# Tuning a nanobody against D-3-phosphoglycerate dehydrogenase

The target is D-3-phosphoglycerate dehydrogenase from Pseudomonadota, possibly a single domain of it: MNFPEVSLPLHGGRRLMHIHENRPGVLTALNQIFADQGVNIAAQYLQTSARMGYVVIDIEADSDVAEKALLAMKAIPGTIRARLLY

The starting nanobody, numbered sequentially along its chain: QVQLVESGGGLVQPRGSLRLSCAASGFTFNIIARSWYRQAPGKEREMVSTIFTSIGLTNYSDSVKGRFTISRDNAKNTVYLHMNSLKPEDTAVYYCNALTLRDDPWGQGTQVTVSS

Co-folded model of the target and the binder:
Amino acid sequence: MNFPEVSLPLHGGRRLMHIHENRPGVLTALNQIFADQGVNIAAQYLQTSARMGYVVIDIEADSDVAEKALLAMKAIPGTIRARLLY
Amino acid sequence: QVQLVESGGGLVQPRGSLRLSCAASGFTFNIIARSWYRQAPGKEREMVSTIFTSIGLTNYSDSVKGRFTISRDNAKNTVYLHMNSLKPEDTAVYYCNALTLRDDPWGQGTQVTVSS
């Protein structure tokens, strides 16, 4: 699996990464994690291939919130990998 | 605070069926996902099934896929685990969990025993 490193500057928060199978509803579920939760998404980067998607999401939140978001990401069907990058 | 109460566990024969319930009370509007986990003696707690509350997207572990179904009743703040074709290896304490960005409370668990 060969996805490019995201080089966008940090916006003063946490960076989450998600690699997933291209399935209906995965991207919607990712975005819904943060909907109505009082968490600002500072940047989002998406790259897809025929079989897989790669998302990087920068959020303005502390580490506890980011860890909970990571748990939600890991629970999405089709998740290959999810990581809190910093 | 969110409180979770499981019910519906018990003793059941192989190939039998059982429905578990998990009622949530308190401030439930921020729940992203509701999950069932199970823990057999001497093993780590493992995910069984998850439902994302806002869009209804479901996930199942490979070991239960096709046999278990997660569902919800939003009016009652309750999720269900419909367990069919039960096997002795499904014997465990089943826990429900609710995930928010601030908290991930757990229920106290309900015992399911599948005996030959």

All structures and outcomes here are computed predictions about the binding interface, not measurements.

## Position 101 and the CDR2 loop

Problem: Will changing the binder's Leu101 to Lys let it engage the target more strongly?

Solution: No, it is predicted to bind far less strongly. In the parent, the best design so far, this CDR3 leucine nestles among the target's Gln37, Val39, Val65, Lys68 and Ala69. The variant cannot be placed reliably, perhaps because lysine brings a positive charge into a largely nonpolar site beside the target's Lys68.

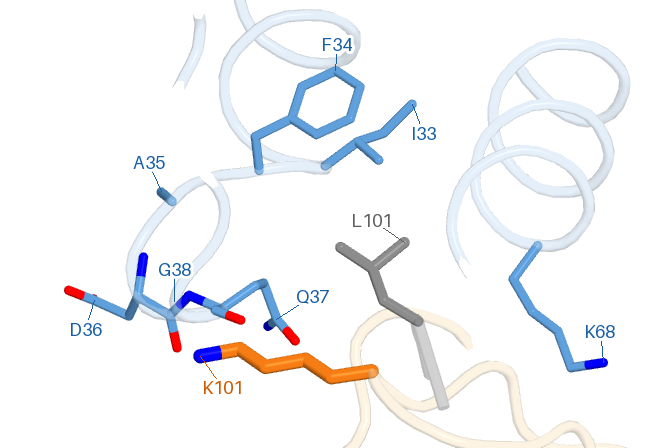
Leu101 to Lys laid onto the parent's pose near target Gln37 and Lys68, with the old side chain gray, the new one orange and target residues blue. Throughout, dashed lines are the polar contacts of just the one model drawn; only those that persist from model to model count as bonds in the text.

Problem: Does a binder with Phe52 changed to Trp outperform the parent?

Solution: No, it is predicted to underperform. Phe52, in CDR2, rests against the target's Ala75 and Ile76, where a helix gives way to a loop. Tryptophan leaves the binding position uncertain, and its double ring may be too bulky here.

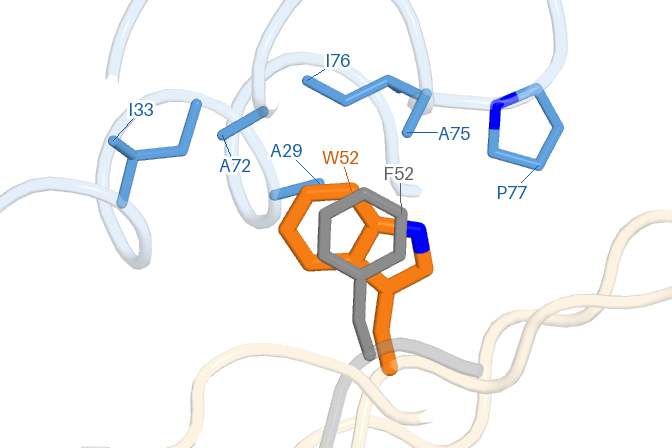
Phe52 to Trp, with target Ala75, Ile76 and Pro77.

Problem: If the binder's Phe52 became His, would the complex be more or less stable?

Solution: Much less stable, according to the model, which finds no dependable arrangement for the pair. Histidine keeps a flat ring but makes it polar, probably a poor match for the nonpolar side chains of target Ala75 and Ile76.

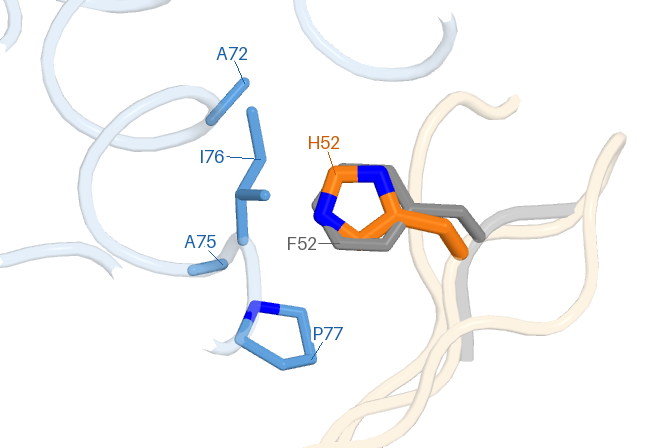
Phe52 to His, beside target Ala72, Ala75 and Ile76.

Problem: I need a binder at least as good as the parent. Does changing its Phe52 to Leu clear that bar?

Solution: Yes, it roughly matches the parent's predicted binding. Leucine still touches target Ile76 but no longer Ala75, and the binder's Asn59 loses its hydrogen bond to the Ala75 backbone. A moderately sized hydrophobic group seems sufficient, aromatic or not. With nothing gained, the parent keeps Phe52.

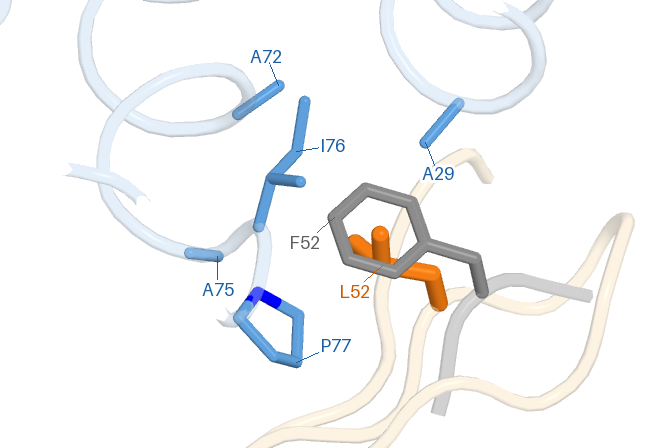
Phe52 to Leu, with target Ala75 and Ile76.

Problem: What does changing the binder's Asn59 to Val do to the strength of the complex?

Solution: It weakens the modelled complex sharply. Asn59, on the CDR2 side, hydrogen bonds to the backbone of target Ala75 and leans on Pro77, whereas the variant has no trustworthy placement. Valine cannot make that bond, but the previous round lost it at no cost, so valine's branching close to the backbone may be the greater problem.

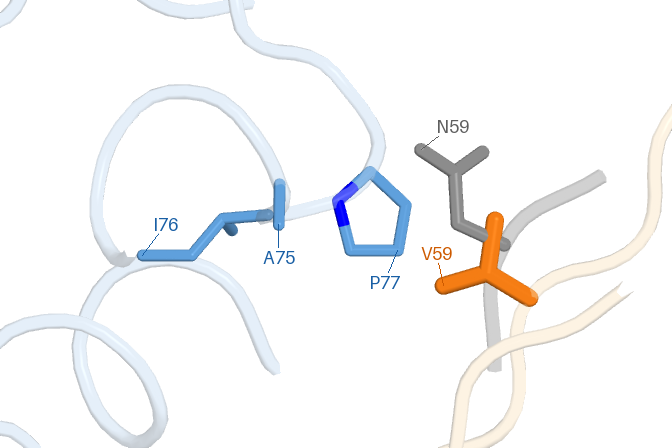
Asn59 to Val, near target Ala75, Ile76 and Pro77.

## The CDR3 loop

Problem: Suppose the binder's Leu101 were changed to Val. What would happen to binding?

Solution: It is predicted to weaken greatly, and the model cannot settle on a complex. Valine is hydrophobic but shorter, so it probably cannot fill the space leucine occupies between target Val39, Val65 and Ala69.

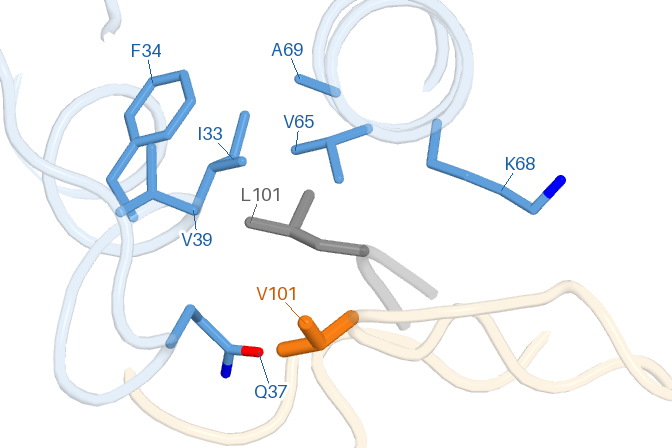
Leu101 to Val laid onto the parent's pose, among target Val39, Val65 and Ala69.

Problem: Will changing the binder's Leu99 to Glu tighten its hold on the target?

Solution: No, the predicted hold is far weaker. Leu99 lies along a target helix, against Lys68, Leu71 and Ala72. Glutamate could in principle pair with that lysine, but no convincing complex emerges. Losing the hydrophobic cover over the helix likely outweighs any attraction between charges.

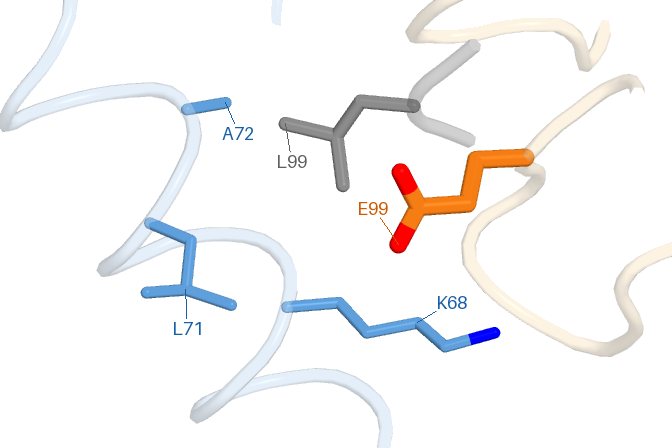
Leu99 to Glu, with target Lys68, Leu71 and Ala72.

Problem: Does the binder outperform the parent with Leu101 changed to Phe?

Solution: No, it underperforms badly in the prediction, and its position on the target is unresolved. A rigid ring may be unable to fit as leucine does between target Gln37, Val65 and Lys68.

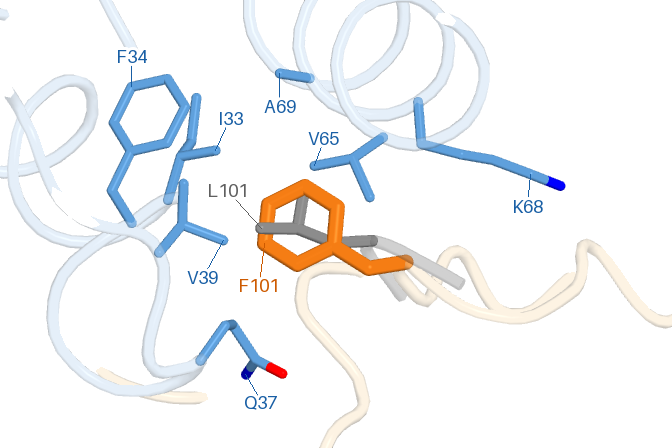
Leu101 to Phe, among target Phe34, Gln37, Val65 and Lys68.

Problem: If the binder's Asp104 became Asn, would the complex be more or less stable?

Solution: Much more stable, by the model's estimate. Asp104, in CDR3, touches target Lys68 and forms a salt bridge with it. Asparagine, similar in shape but neutral, keeps the contact and gives up the bridge. The contacts do not explain the gain, though the cost of stripping water from a charged group may have exceeded what the bridge repaid. This variant becomes the parent.

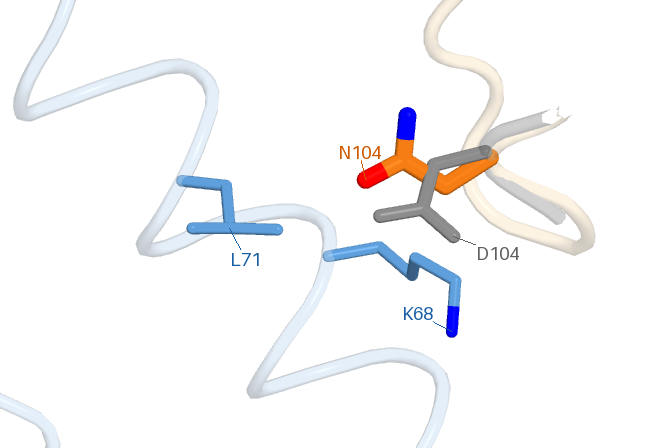
Asp104 to Asn, beside target Lys68 and Leu71.

## CDR2 and the target's Ala75 to Pro77 stretch

Problem: With Asn104 in place, is a binder with Phe52 changed to Trp at least as good as the parent?

Solution: No, its predicted binding falls far short. The contacts with target Ala75 and Ile76 again give way to an uncertain placement. The change in CDR3 has apparently made no room for a bigger ring in CDR2.

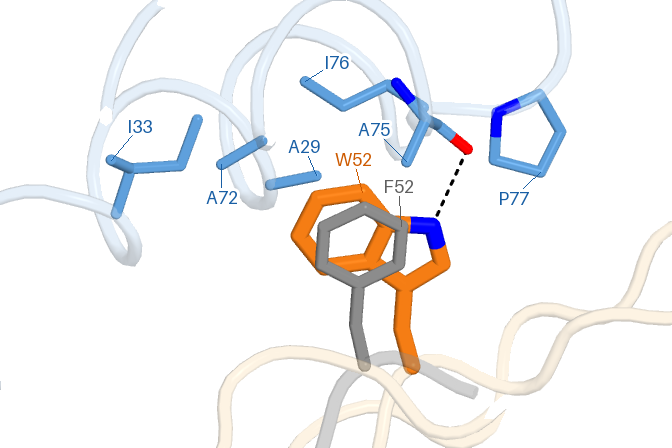
Phe52 to Trp in the Asn104 binder, with target Ala29, Ala75 and Ile76.

Problem: What does changing the binder's Asn59 to Thr do to the strength of the complex?

Solution: It greatly weakens predicted binding. Threonine stays against target Pro77 but loses the hydrogen bond to the Ala75 backbone, while the binder's Ile32 picks up a contact with target Ala72. Threonine branches at the same carbon as valine, which strengthens the suspicion that this shape is unsuitable here.

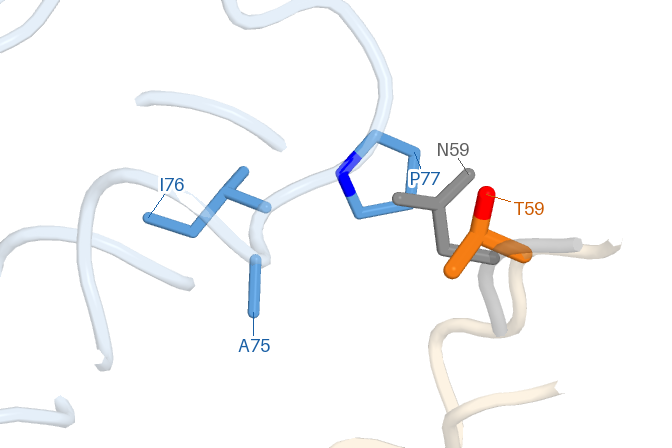
Asn59 to Thr, near target Ala75 and Pro77.

## CDR3 along the Lys68 helix

Problem: Suppose Leu99 were changed to Glu in the Asn104 binder. What would happen to binding?

Solution: It is expected to weaken severely, again without a reliable complex. Even with the neighboring negative charge at binder position 104 gone, glutamate seems a poor replacement for leucine against target Lys68, Leu71 and Ala72.

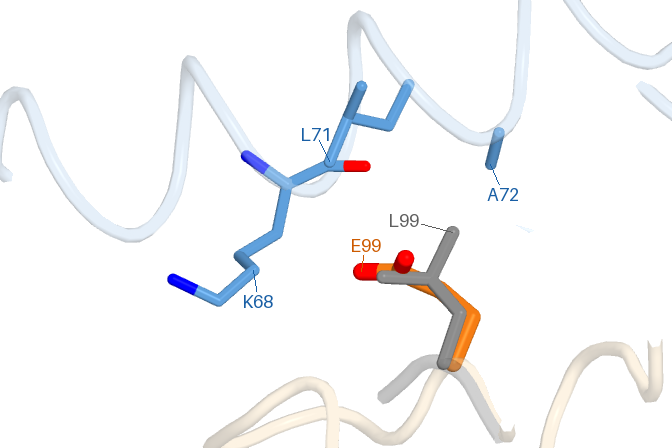
Leu99 to Glu laid onto the parent's pose, with target Lys68, Leu71 and Ala72.

Problem: Will changing the binder's Leu99 to Ala let it engage the target more strongly?

Solution: No, far less strongly in the model. Alanine makes no lasting contact with the target, and the binder's Arg102 and Asn104 lose touch with target Val65 and Lys68, respectively. New contacts, from binder Ile32 to target Gln37 and binder Ser54 to target Gln32, do not compensate. Leucine's bulk appears to help seat the whole loop.

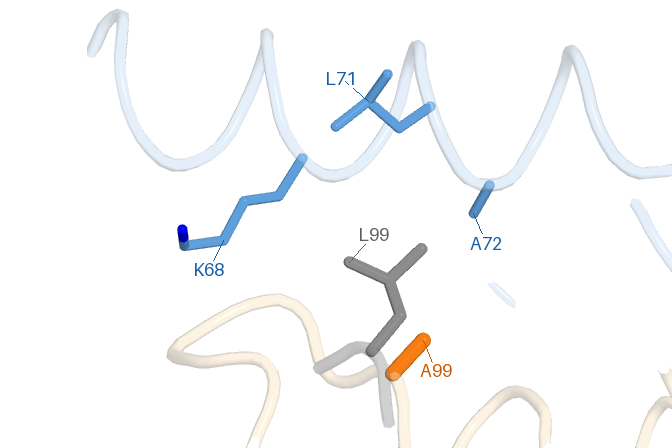
Leu99 to Ala, facing target Lys68, Leu71 and Ala72.

Problem: Does changing Leu101 to Phe in the Asn104 binder outperform the parent?

Solution: No, it is predicted to do far worse. The ring keeps leucine's partners and also reaches target Ile33 and Phe34, while binder Phe52 gains a contact with target Ala72. However, the binder's Arg102 loses both its hydrogen bond to the target's Gln37 backbone and its contact with Val65. The ring may win its extra contacts by pushing its neighbor out of place.

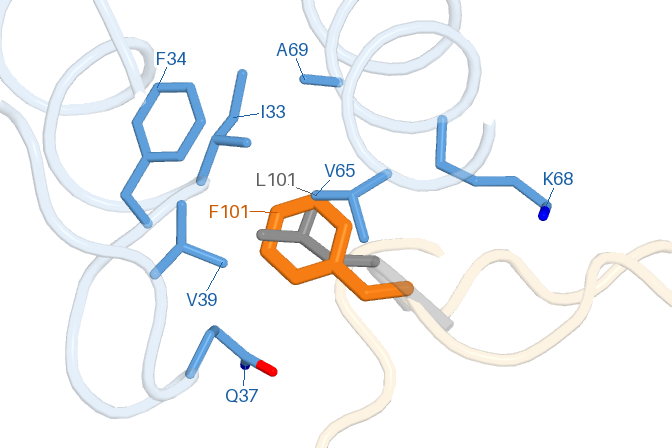
Leu101 to Phe in the Asn104 binder, with target Ile33, Phe34, Gln37 and Val65.

Problem: If the binder's Leu101 became Met, would the complex be more or less stable?

Solution: Far less stable, says the prediction, with no well-defined placement. Methionine is hydrophobic and close to leucine in volume, but unbranched and more flexible. The site around target Val39, Val65 and Ala69 seems to select for leucine's particular shape.

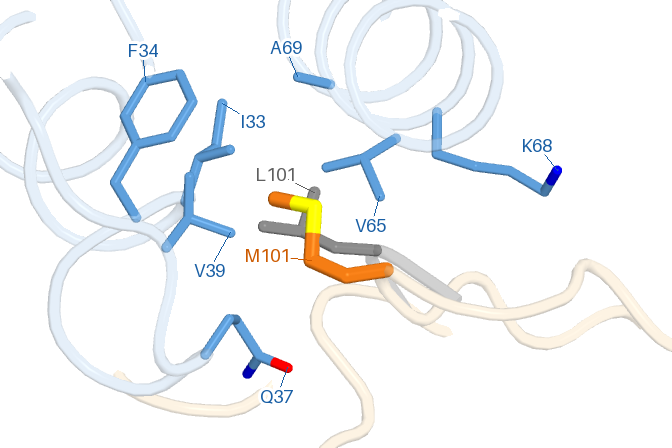
Leu101 to Met, among target Val39, Val65 and Ala69.

## CDR1 and position 54

Problem: I need to at least match the parent. Does changing the binder's Ala33 to Ile clear that bar?

Solution: Yes, and it surpasses the parent in predicted binding. Ala33, in CDR1, has no persistent target contact, while isoleucine reaches target Ala72 and probably fills a nonpolar gap. Binder Phe52 also gains a contact with target Ala29. The design improves even though binder Asn59 loses its hydrogen bond to target Ala75 and binder Asn104 leaves target Lys68. This variant becomes the parent, carrying Ile33 and Asn104.

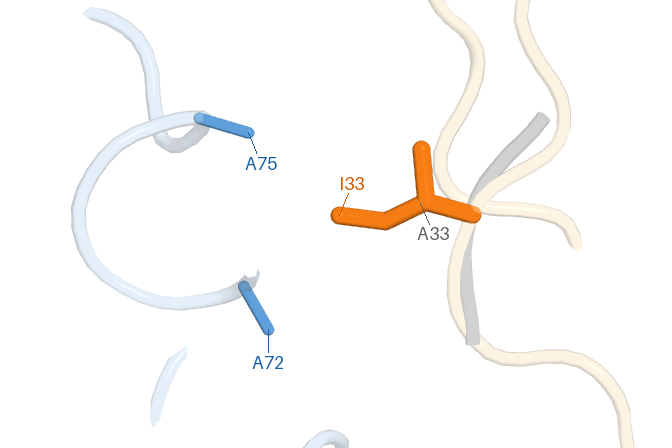
Ala33 to Ile, with target Ala72 and Ala75.

Problem: What does changing the binder's Ser54 to Lys do to the strength of the complex?

Solution: Nothing notable in the prediction. This CDR2 serine hydrogen bonds to target Gln32. Lysine instead lies against Gln32 and forms a salt bridge with target Asp36, apparently an even trade, so the parent stays.

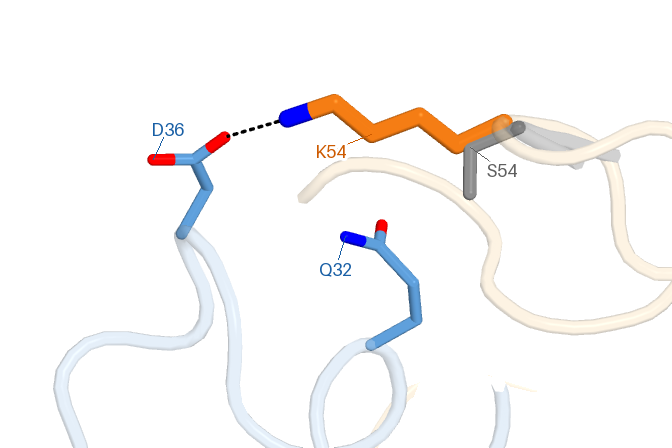
Ser54 to Lys, beside target Gln32 and Asp36.

Problem: Suppose the binder's Ser54 were changed to Val. What would happen to binding?

Solution: Little change is predicted. Valine replaces the hydrogen bond to target Gln32 with simple contact. Polar, charged and nonpolar side chains fare alike here, suggesting a forgiving position, and the parent keeps Ser54.

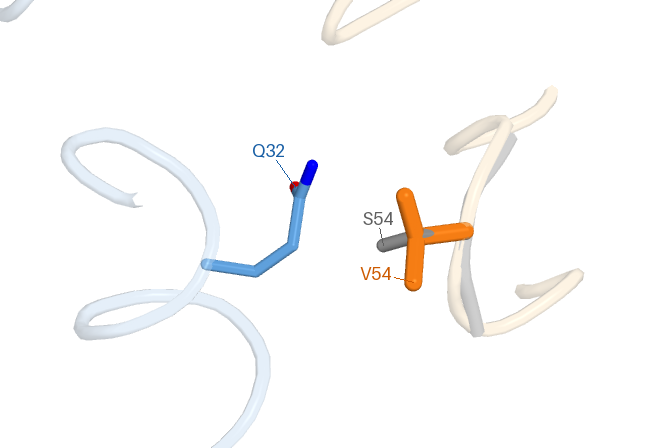
Ser54 to Val, next to target Gln32.

## What this target wants from a binder

The best design carries two substitutions, Ala33 to Ile and Asp104 to Asn. It has a confidently modelled interface and is predicted to bind far better than the starting nanobody.

Its sequence: QVQLVESGGGLVQPRGSLRLSCAASGFTFNIIIRSWYRQAPGKEREMVSTIFTSIGLTNYSDSVKGRFTISRDNAKNTVYLHMNSLKPEDTAVYYCNALTLRDNPWGQGTQVTVSS

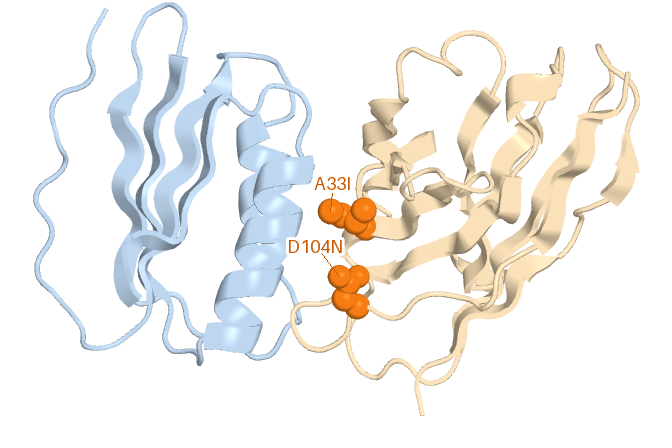
The whole final complex, with the target pale blue, the binder pale orange and the side chains that differ from the start as orange spheres.

The predictions favor well-fitted hydrophobic side chains against the target's helices. In CDR3, that means Leu99 over target Lys68, Leu71 and Ala72, and Leu101 among target Phe34, Gln37, Val65, Lys68 and Ala69. Isoleucine at binder position 33 extends the cover over target Ala72. Position 52 suits phenylalanine or leucine against target Ile76.

Among polar residues, the predictions favor neutral asparagine over aspartate at binder position 104, and keeping Asn59 beside target Pro77, although its hydrogen bond appears dispensable. The binder's Asn30 hydrogen bonds to target Asp36, and its Arg102 to the backbone of target Gln37 and Gly38, but neither was varied. Position 54 accepts serine, lysine or valine.

The models argue against charging or shrinking either CDR3 leucine, and against even phenylalanine or methionine at binder position 101. They also disfavor tryptophan or histidine at 52, and valine or threonine at 59. On this surface, an added salt bridge or a wider spread of contacts is no guarantee of better predicted binding.